# Mutating a minibinder against a hemerythrin-like protein

The site on this target, a hemerythrin-like domain-containing protein from Streptomycetaceae, posed a problem of mixed chemistry. Its helices exposed phenylalanine, isoleucine and leucine among glutamate, glutamine and histidine, so a binder had to cover greasy side chains without stranding the polar groups beside them.

Target sequence: MSRRPDILGEFTADHKAVTELLDRAETAPAGSAERAELVARLTDLLFTHCAAEEEHLFPAVQHDVPEGGAMVFRSIHDHLAIGQYLSDLQGLDPADPAFDTLLRGLADTLRRHLTGEEKLLFPAARKALPAAARAALGERLRKEREELGDPE

Starting 68-residue minibinder: MSPSLFETGLTSSELLRAMRGKEPASVEGVRELLFVASGGDPEYAEIYFDALELHVAEQEALERARRA

Predicted complex (target, then binder):
């Protein structure tokens, strides 16, 4: 009945948070500290989100989804492109005109990537992976996220 | 029963840096690490490695175009 989200629901929520931060960064004034701070927060969220997909979801998709290998290849390639944009942005003063050029490239690449996952990869995973398996992956992800901030 | 990517601690950015190191041992090290991180799944590790190779080749091509 009303159960906690499975792994796809968790990543869909991540996508909403990513899109909100991206929208705010694009709306913030060019050259501003506010824009740079939003891009830094977006960077942290994206690195965490993409790593979690690569660790928890993509192996299952590659293994169990028809044509899953091709979907995973494309998503990982997108993750690498996104990571390159984020790395290049970290090296720039927000007042540098190249910052805005790279932010536009990031936004375009990221939106296409998220749409591709939500329209193709996630529906295919929902169809092919048993509900219990998706729920277990969601629980594993939540446990991991709960433990990351604690000193060990 | 397989090790997770969490146990390796690697990110896409760290793997990209290793691939750009220009050393064959660095490239083979990335391949081996992806295999371990994939839980010993050679097909998944190879998909990841293939995406890395394509990305590096694209970045090298862009660098050449900028210098031309």
């Amino acid at each position: 009945m009303s159960r906690r989200p499975d792994i796809l629901g968790e990543f869909t929520a991540d996508h909403k948070a990513v899109t909100e931060l991206l929208d705010r960064a694009e709306t913030a004034p060019a050259g501003s500290a506010e824009r740079a701070e939003l891009v830094a927060r977006l960077t942290d969220l994206l690195f965490t989100h993409c790593a979690a997909e690569e660790e928890h979801l993509f192996p299952a998709v590659q293994h169990d989804v028809p044509e899953g290998g091709a979907m995973v290849f494309r998503s990982i390639h997108d993750h690498l492109a996104i990571g390159q944009y984020l790395s290049d942005l970290q090296g720039l003063d927000p007042a540098d005109p190249a910052f805005d050029t790279l932010l536009r490239g990031l936004a375009d690449t990221l939106r296409r990537h998220l749409t591709g996952e939500e329209k193709l990869l996630f529906p295919a995973a929902r169809k092919a992976l048993p509900a219990a398996a998706r729920a277990a992956l969601g629980e594993r992800l939540r446990k991991e996220r709960e433990e990351l901030g604690d000193p060990e | 029963m397989s090790p997770s990517l969490f146990e390796t601690g690697l990110t896409s950015s760290e793997l990209l840096r290793a691939m750009r190191g220009k050393e064959p041992a660095s490239v083979e090290g990335v391949r081996e690490l992806l295999f371990v991180a994939s839980g010993g799944d050679p097909e998944y590790a190879e998909i990841y490695f293939d995406a890395l190779e394509l990305h590096v080749a694209e970045q090298e091509a862009l660098e050449r175009a900028r210098r031309a």

All structures and changes in binding described here were computed, not measured. The starting design, which faced the target mainly with helix 3, was the first lead, and each variant was made from the current lead.

## H55D

Binder H55, on helix 3, lay against target L80 and Q84 and hydrogen-bonded to the latter. The modeled complex suggested that H55D greatly loosened binding relative to the current lead. No reliable pose emerged, but a short, charged aspartate probably made a poor cover for the leucine.

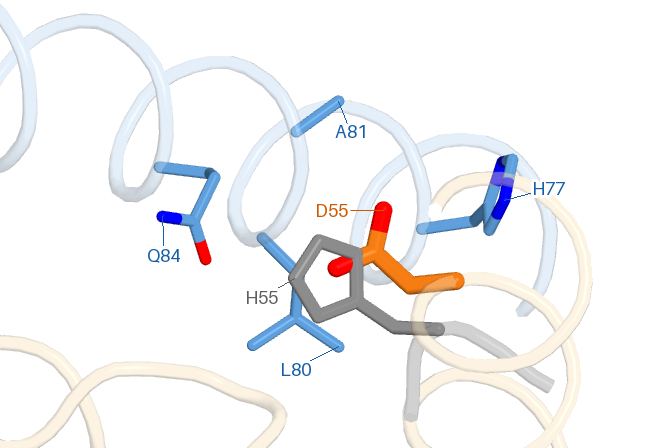
H55D near target H77, L80, A81 and Q84, with the old side chain gray, the new one orange and target residues blue. Throughout, dashed lines are the polar contacts of just the one model drawn; only those that persist from model to model count as bonds in the text.

## L16F/E43D/A51S

Binder L16, on helix 1, grazed target Q84. On helix 3, E43 hydrogen-bonded to target Q62, and A51 nestled against target F73, I76 and H77. With L16F/E43D/A51S introduced, the predicted verdict was severe impairment. The binder could not be placed with confidence. Burying a serine hydroxyl may have been costly, though no mutation was isolated.

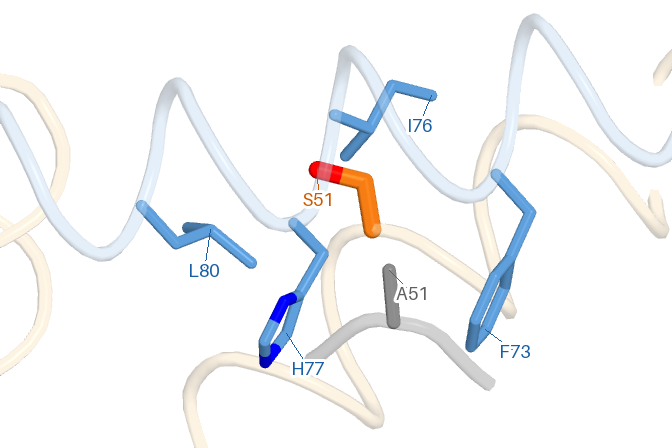
A51S, overlaid on the lead's pose, with target F73, I76, H77 and L80.

## L5Y/L16S/Y48K

On helix 1, binder L5 and L16 brushed target E54 and Q84, respectively. Binder Y48, on helix 3, hydrogen-bonded to target E54 and rested against it and I76. With L5Y/L16S/Y48K, the modeled binder appeared to bind far less tightly. Its position was uncertain. Lysine might pair with glutamate, but losing the ring's packing could have outweighed that, and the other mutations may have contributed.

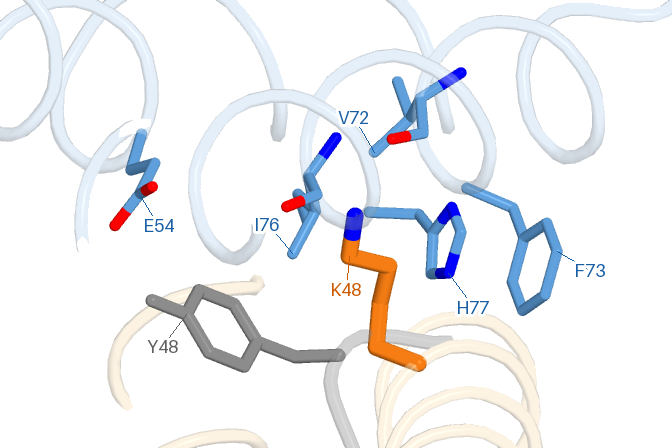
Y48K, overlaid on the lead's pose, with target E54, V72, F73 and I76.

## Y44I

Binder Y44, on helix 3, hydrogen-bonded to the backbone of target E54 and sat among target F58, P59, Q62, V72 and I76. With Y44I present, the binder's hold was predicted to loosen sharply. There was no dependable pose. Isoleucine kept the hydrophobic character but presumably missed tyrosine's reach and hydroxyl.

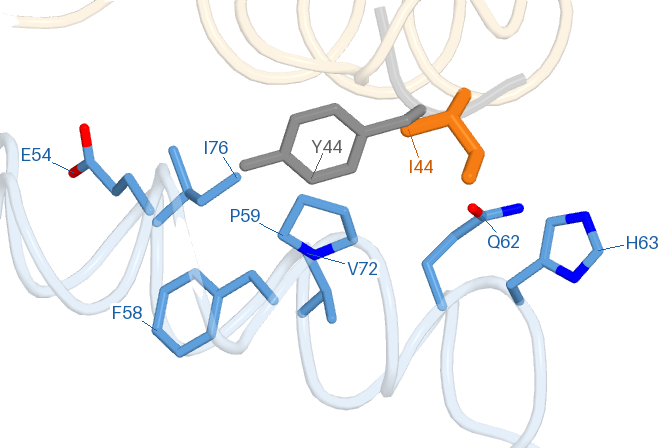
Y44I, overlaid on the lead's pose, among target E54, F58, P59 and V72.

## S4R/F6R/L52V

Binder S4, in a loop, had no lasting target contact; F6, on helix 1, touched target E55; and L52, on helix 3, touched target L80. Computed binding strength for S4R/F6R/L52V seemed about level with the current lead, which was kept. Binder R4 stayed free, R6 formed a salt bridge with target E144, and V52 still reached target L80. The ion pair may have offset lost aromatic packing.

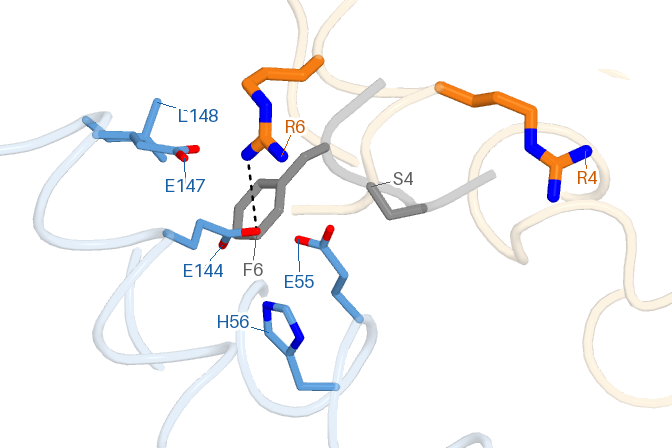
F6R and S4R with target E55, H56, E144, E147 and L148.

## L5R/L16Y/Y44L

Binder L5 and L16 skimmed target E54 and Q84, while binder Y44 occupied the patch around target F58 and P59. According to the prediction, L5R/L16Y/Y44L bound far worse than the current lead. No trustworthy pose resulted. Leucine, like isoleucine, could not supply tyrosine's hydrogen bond, a plausible cause that was not separated from the helix 1 mutations.

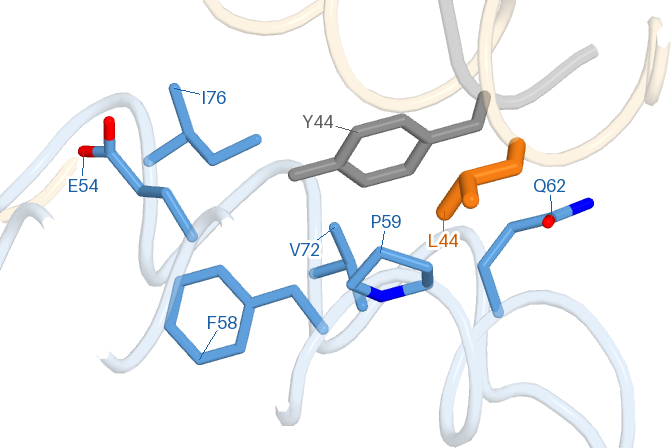
Y44L, superposed on the lead's pose, with target E54, F58, P59 and Q62.

## S12W/Y44W/Y48F

Binder S12, on helix 1, lightly touched target L80, and binder Y44 and Y48 both hydrogen-bonded to target E54. Modeling suggested that S12W/Y44W/Y48F loosened binding greatly. The pose was unresolved. Both tyrosine positions stayed aromatic, so the lost hydroxyls may have mattered, as may the bulk of either tryptophan.

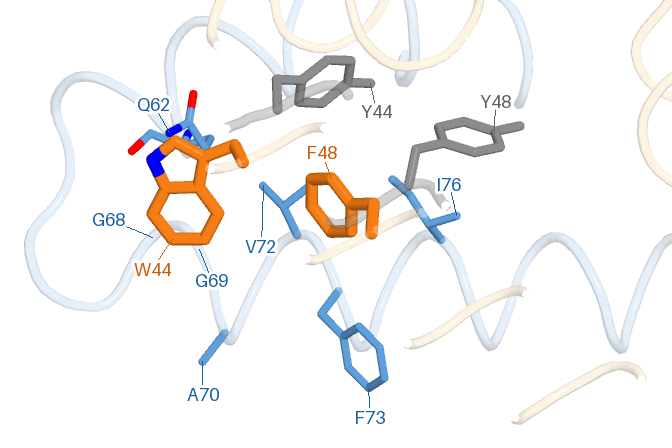
Y44W and Y48F, superposed on the lead's pose, with target Q62, G69, V72, F73 and I76.

## L5N/S13K/I47S

Binder L5 grazed target E54, and S13, also on helix 1, had no steady partner. Binder I47, on helix 3, leaned on target Q62, G69, V72 and F73. For L5N/S13K/I47S, the computed verdict was a large impairment. No clear placement was found. Among the possible causes, serine would have left much of isoleucine's nonpolar patch uncovered.

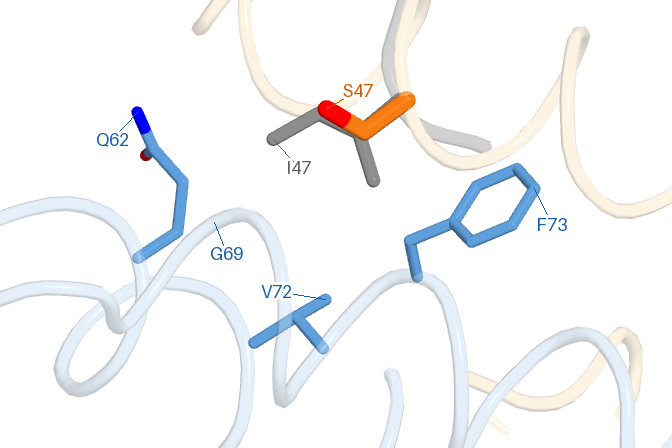
I47S, overlaid on the lead's pose, with target Q62, G69, V72 and F73.

## F6R/H55L

Binder F6 rested on target E55, and binder H55 spanned target L80 and Q84. With F6R/H55L, the binder was predicted to bind much less tightly. Its contacts could not be assigned. F6R had been tolerated in other company, so suspicion fell on H55L, which could not hydrogen-bond to target Q84, although it was not tested alone.

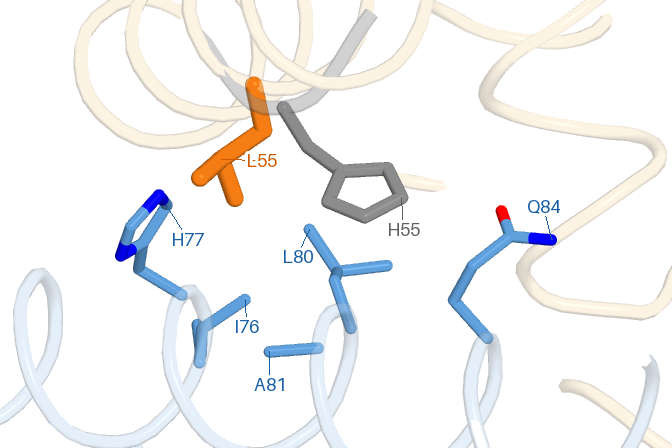
H55L, overlaid on the lead's pose, with target H77, L80 and Q84.

## Y44V

Binder Y44 reached across target V72 and F58 to the backbone of target E54. With Y44V in place, the binder's hold was expected to weaken greatly. No credible pose remained. As with isoleucine, a short branched side chain probably could neither fill the space nor replace the hydrogen bond.

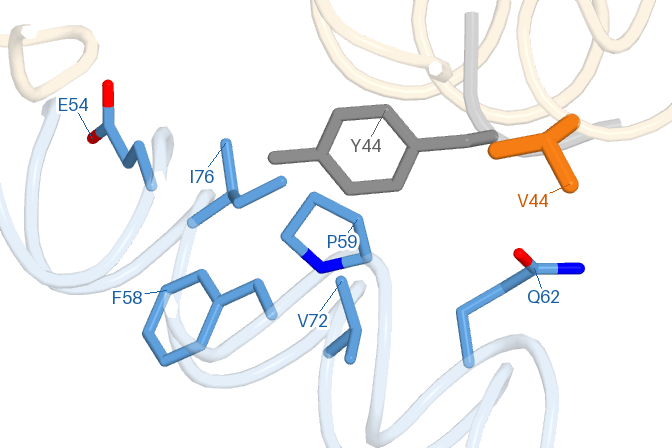
Y44V, superposed on the lead's pose, with target E54, F58, P59 and V72.

## S38A/L52V

Binder S38, on helix 2, made no sustained target contact, and binder L52 lay against target L80. Predicted binding strength for S38A/L52V seemed higher than for the current lead, and this variant replaced it.

Binder A38 stayed off the interface, and V52 only grazed target L80. Binder L5 gained a backbone hydrogen bond to target E54 and packing against target L80, binder F6 reached target G83, and binder E43 lost its bond to target Q62. Alanine may have steadied helix 2, or valine may have let helix 1 settle, but neither could be credited alone.

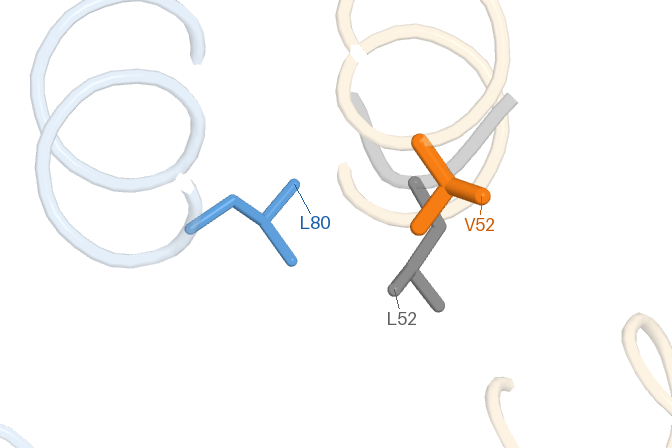
L52V beside target L80.

## L54A

Binder L54, on helix 3, covered target F73 and H77. According to the prediction, L54A bound far worse than the current lead. The variant had no reliable pose. Trimming the side chain presumably removed some packing, but the contacts did not establish why the loss was so large in this background.

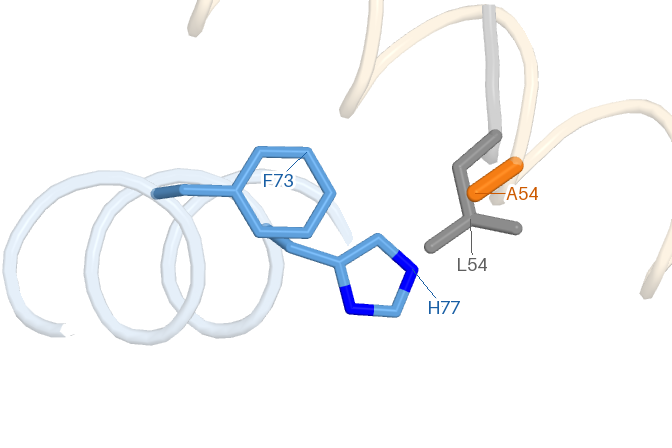
L54A, overlaid on the lead's pose, with target F73 and H77.

## L5Y/Y44V/I47H

Binder L5 engaged target E54 and L80, binder Y44 filled its patch around target F58, and binder I47 met target Q62, V72 and F73. The model suggested that L5Y/Y44V/I47H loosened binding severely. Placement was again uncertain. Y44V had been damaging alone and may have sufficed, though a polar histidine could also have suited isoleucine's site poorly.

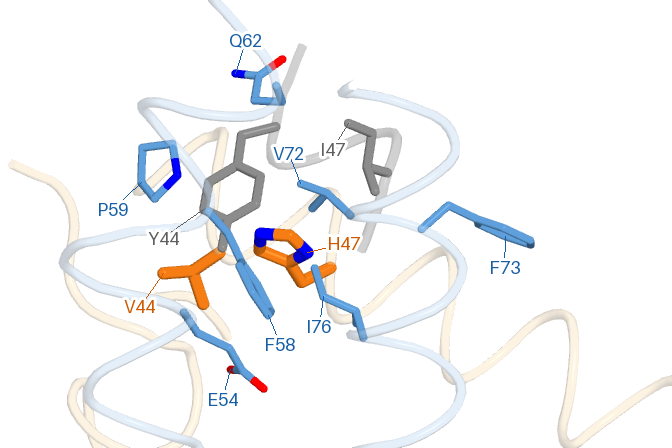
Y44V and I47H, superposed on the lead's pose, with target E54, F58, Q62, V72 and F73.

## S13A/A18E/L54A

Binder S13 and A18, on helix 1, had no persistent target contacts, while binder L54 lay over target F73 and H77. With S13A/A18E/L54A introduced, the predicted verdict was a large improvement, and all three mutations joined the current lead.

Binder A13 and E18 remained off the interface, and A54 kept contact with target F73. Binder F6 gained packing against target A51 and E54, and binder L10 against target F47. Binder S4 lost contact with target A51, and binder L5 with target E54 and L80. Since L54A alone had fared so badly, its outcome evidently depended on its companions, which perhaps reseated helix 1.

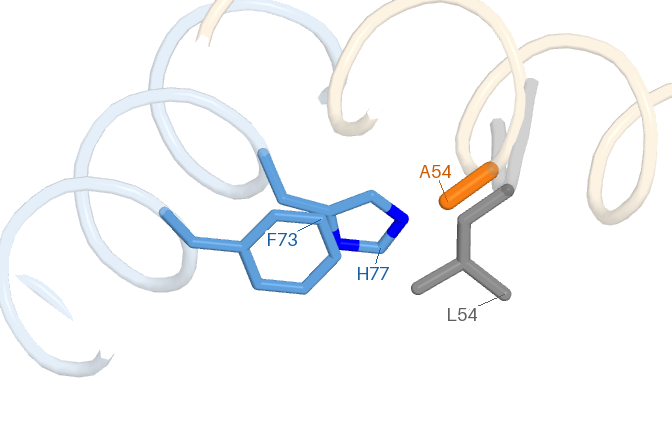
L54A with target F73 and H77.

## L10Q/I47Q/E58K

Binder L10, on helix 1, sat against target F47, L80 and G83. On helix 3, binder I47 touched target Q62, V72 and F73, and binder E58 brushed target H77. With L10Q/I47Q/E58K, the modeled binder appeared to bind far more weakly. No firm pose was obtained. Polar amides probably suited these hydrophobic patches poorly, though the charge reversal could not be excluded.

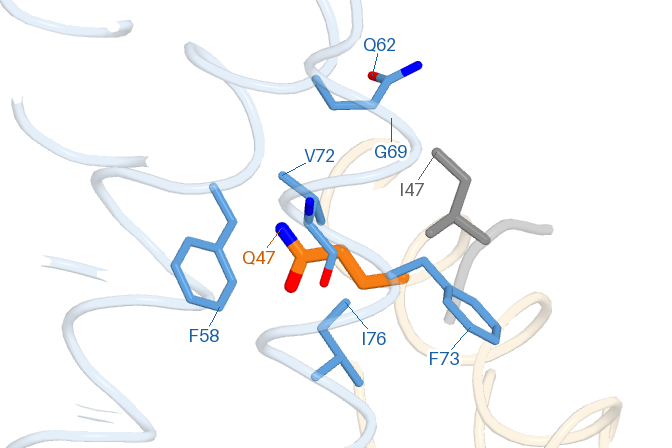
I47Q, overlaid on the lead's pose, with target Q62, G69, V72 and F73.

## G9K/Y48I/A51K

Binder G9, on helix 1, skimmed target L80; binder Y48 engaged target E54 and I76; and binder A51 faced target F73, I76 and H77. With G9K/Y48I/A51K present, the hold was predicted to loosen greatly. The geometry was undetermined. A lysine crowded into alanine's space and the loss of tyrosine's hydrogen bond were both plausible causes.

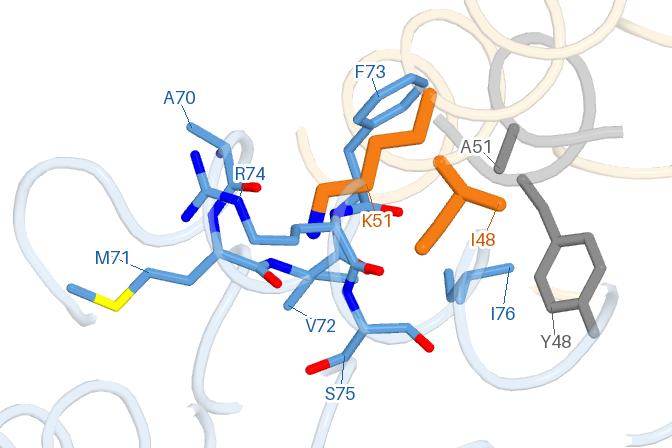
A51K and Y48I, superposed on the lead's pose, with target V72, F73, R74 and I76.

## S26I

Binder S26, on helix 2, had no regular contact with the target. Computed binding strength for S26I seemed higher than for the current lead, and the mutation was carried forward. Binder I26 made no steady contact either, so the interface did not explain the gain. An effect on the binder's own fold was possible.

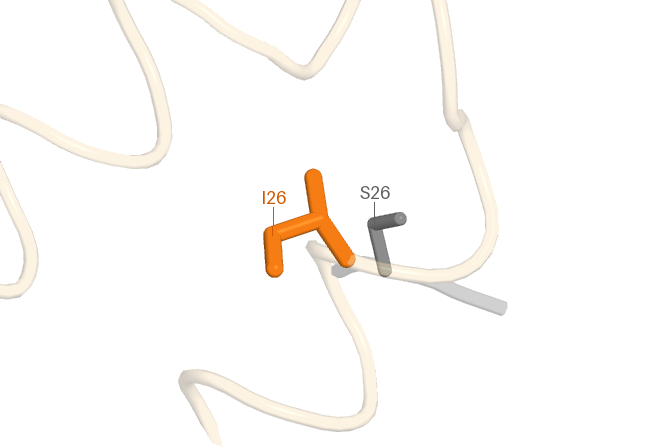
S26I, with no target residue near enough to be drawn.

## E7R/A54R

Binder E7, on helix 1, lay against target F47, and binder A54 against target F73. According to the prediction, E7R/A54R bound about as well as the current lead, which was retained. Binder R7 let go of the target, while R54 reached target F73 and H77. Target Q62 gained a hydrogen bond from binder D41 and packing from binder Y44. Gains and losses may have cancelled.

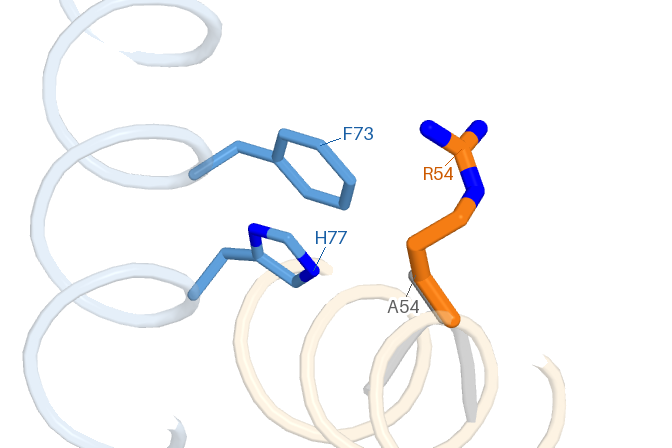
A54R with target F73 and H77.

## The final design: S13A/A18E/S26I/S38A/L52V/L54A

The best design overall was the lead established by S26I. It was predicted to bind far better than the start, and its interface was modeled with confidence.

Final sequence: MSPSLFETGLTSAELLREMRGKEPAIVEGVRELLFVAAGGDPEYAEIYFDAVEAHVAEQEALERARRA

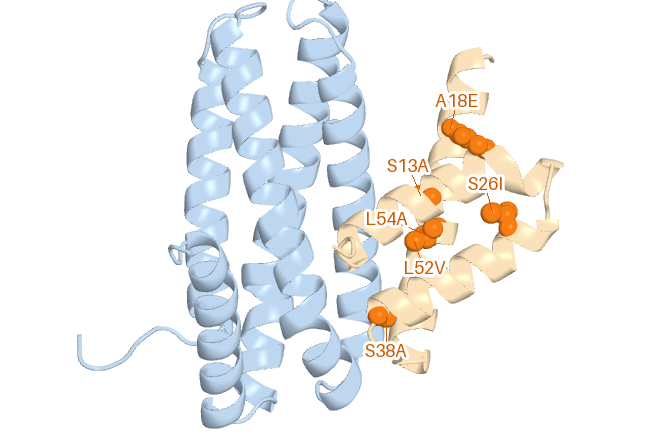
The whole final complex, with the target pale blue, the binder pale orange and side chains that differ from the start as orange spheres.

## What this target wants from a binder

The predictions favored an interface carried by binder helix 3. Tyrosines at binder positions 44 and 48 combined packing with hydrogen bonds to target E54. Hydrophobic I47 and small A51 on the binder covered target F73, and binder H55 lay over target L80 and Q84. Binder position 52 accepted leucine or valine, while position 54 accommodated leucine, alanine or arginine, depending on the rest of the sequence.

Helix 1 added a second surface in the final model, with binder F6 and L10 supplying nonpolar packing around target F47. Hydrogen bonds joined binder R17 to target Q84 and binder loop residue D41 to target H63.

The predictions disfavored aliphatic replacements for binder Y44 and aspartate at binder position 55. Less directly, combined mutations argued against polar residues at binder position 47, larger or polar ones at 51, and replacing Y48. Every predicted gain included a mutation away from the interface, so the favored approach was to preserve the central contacts and vary the scaffold behind them.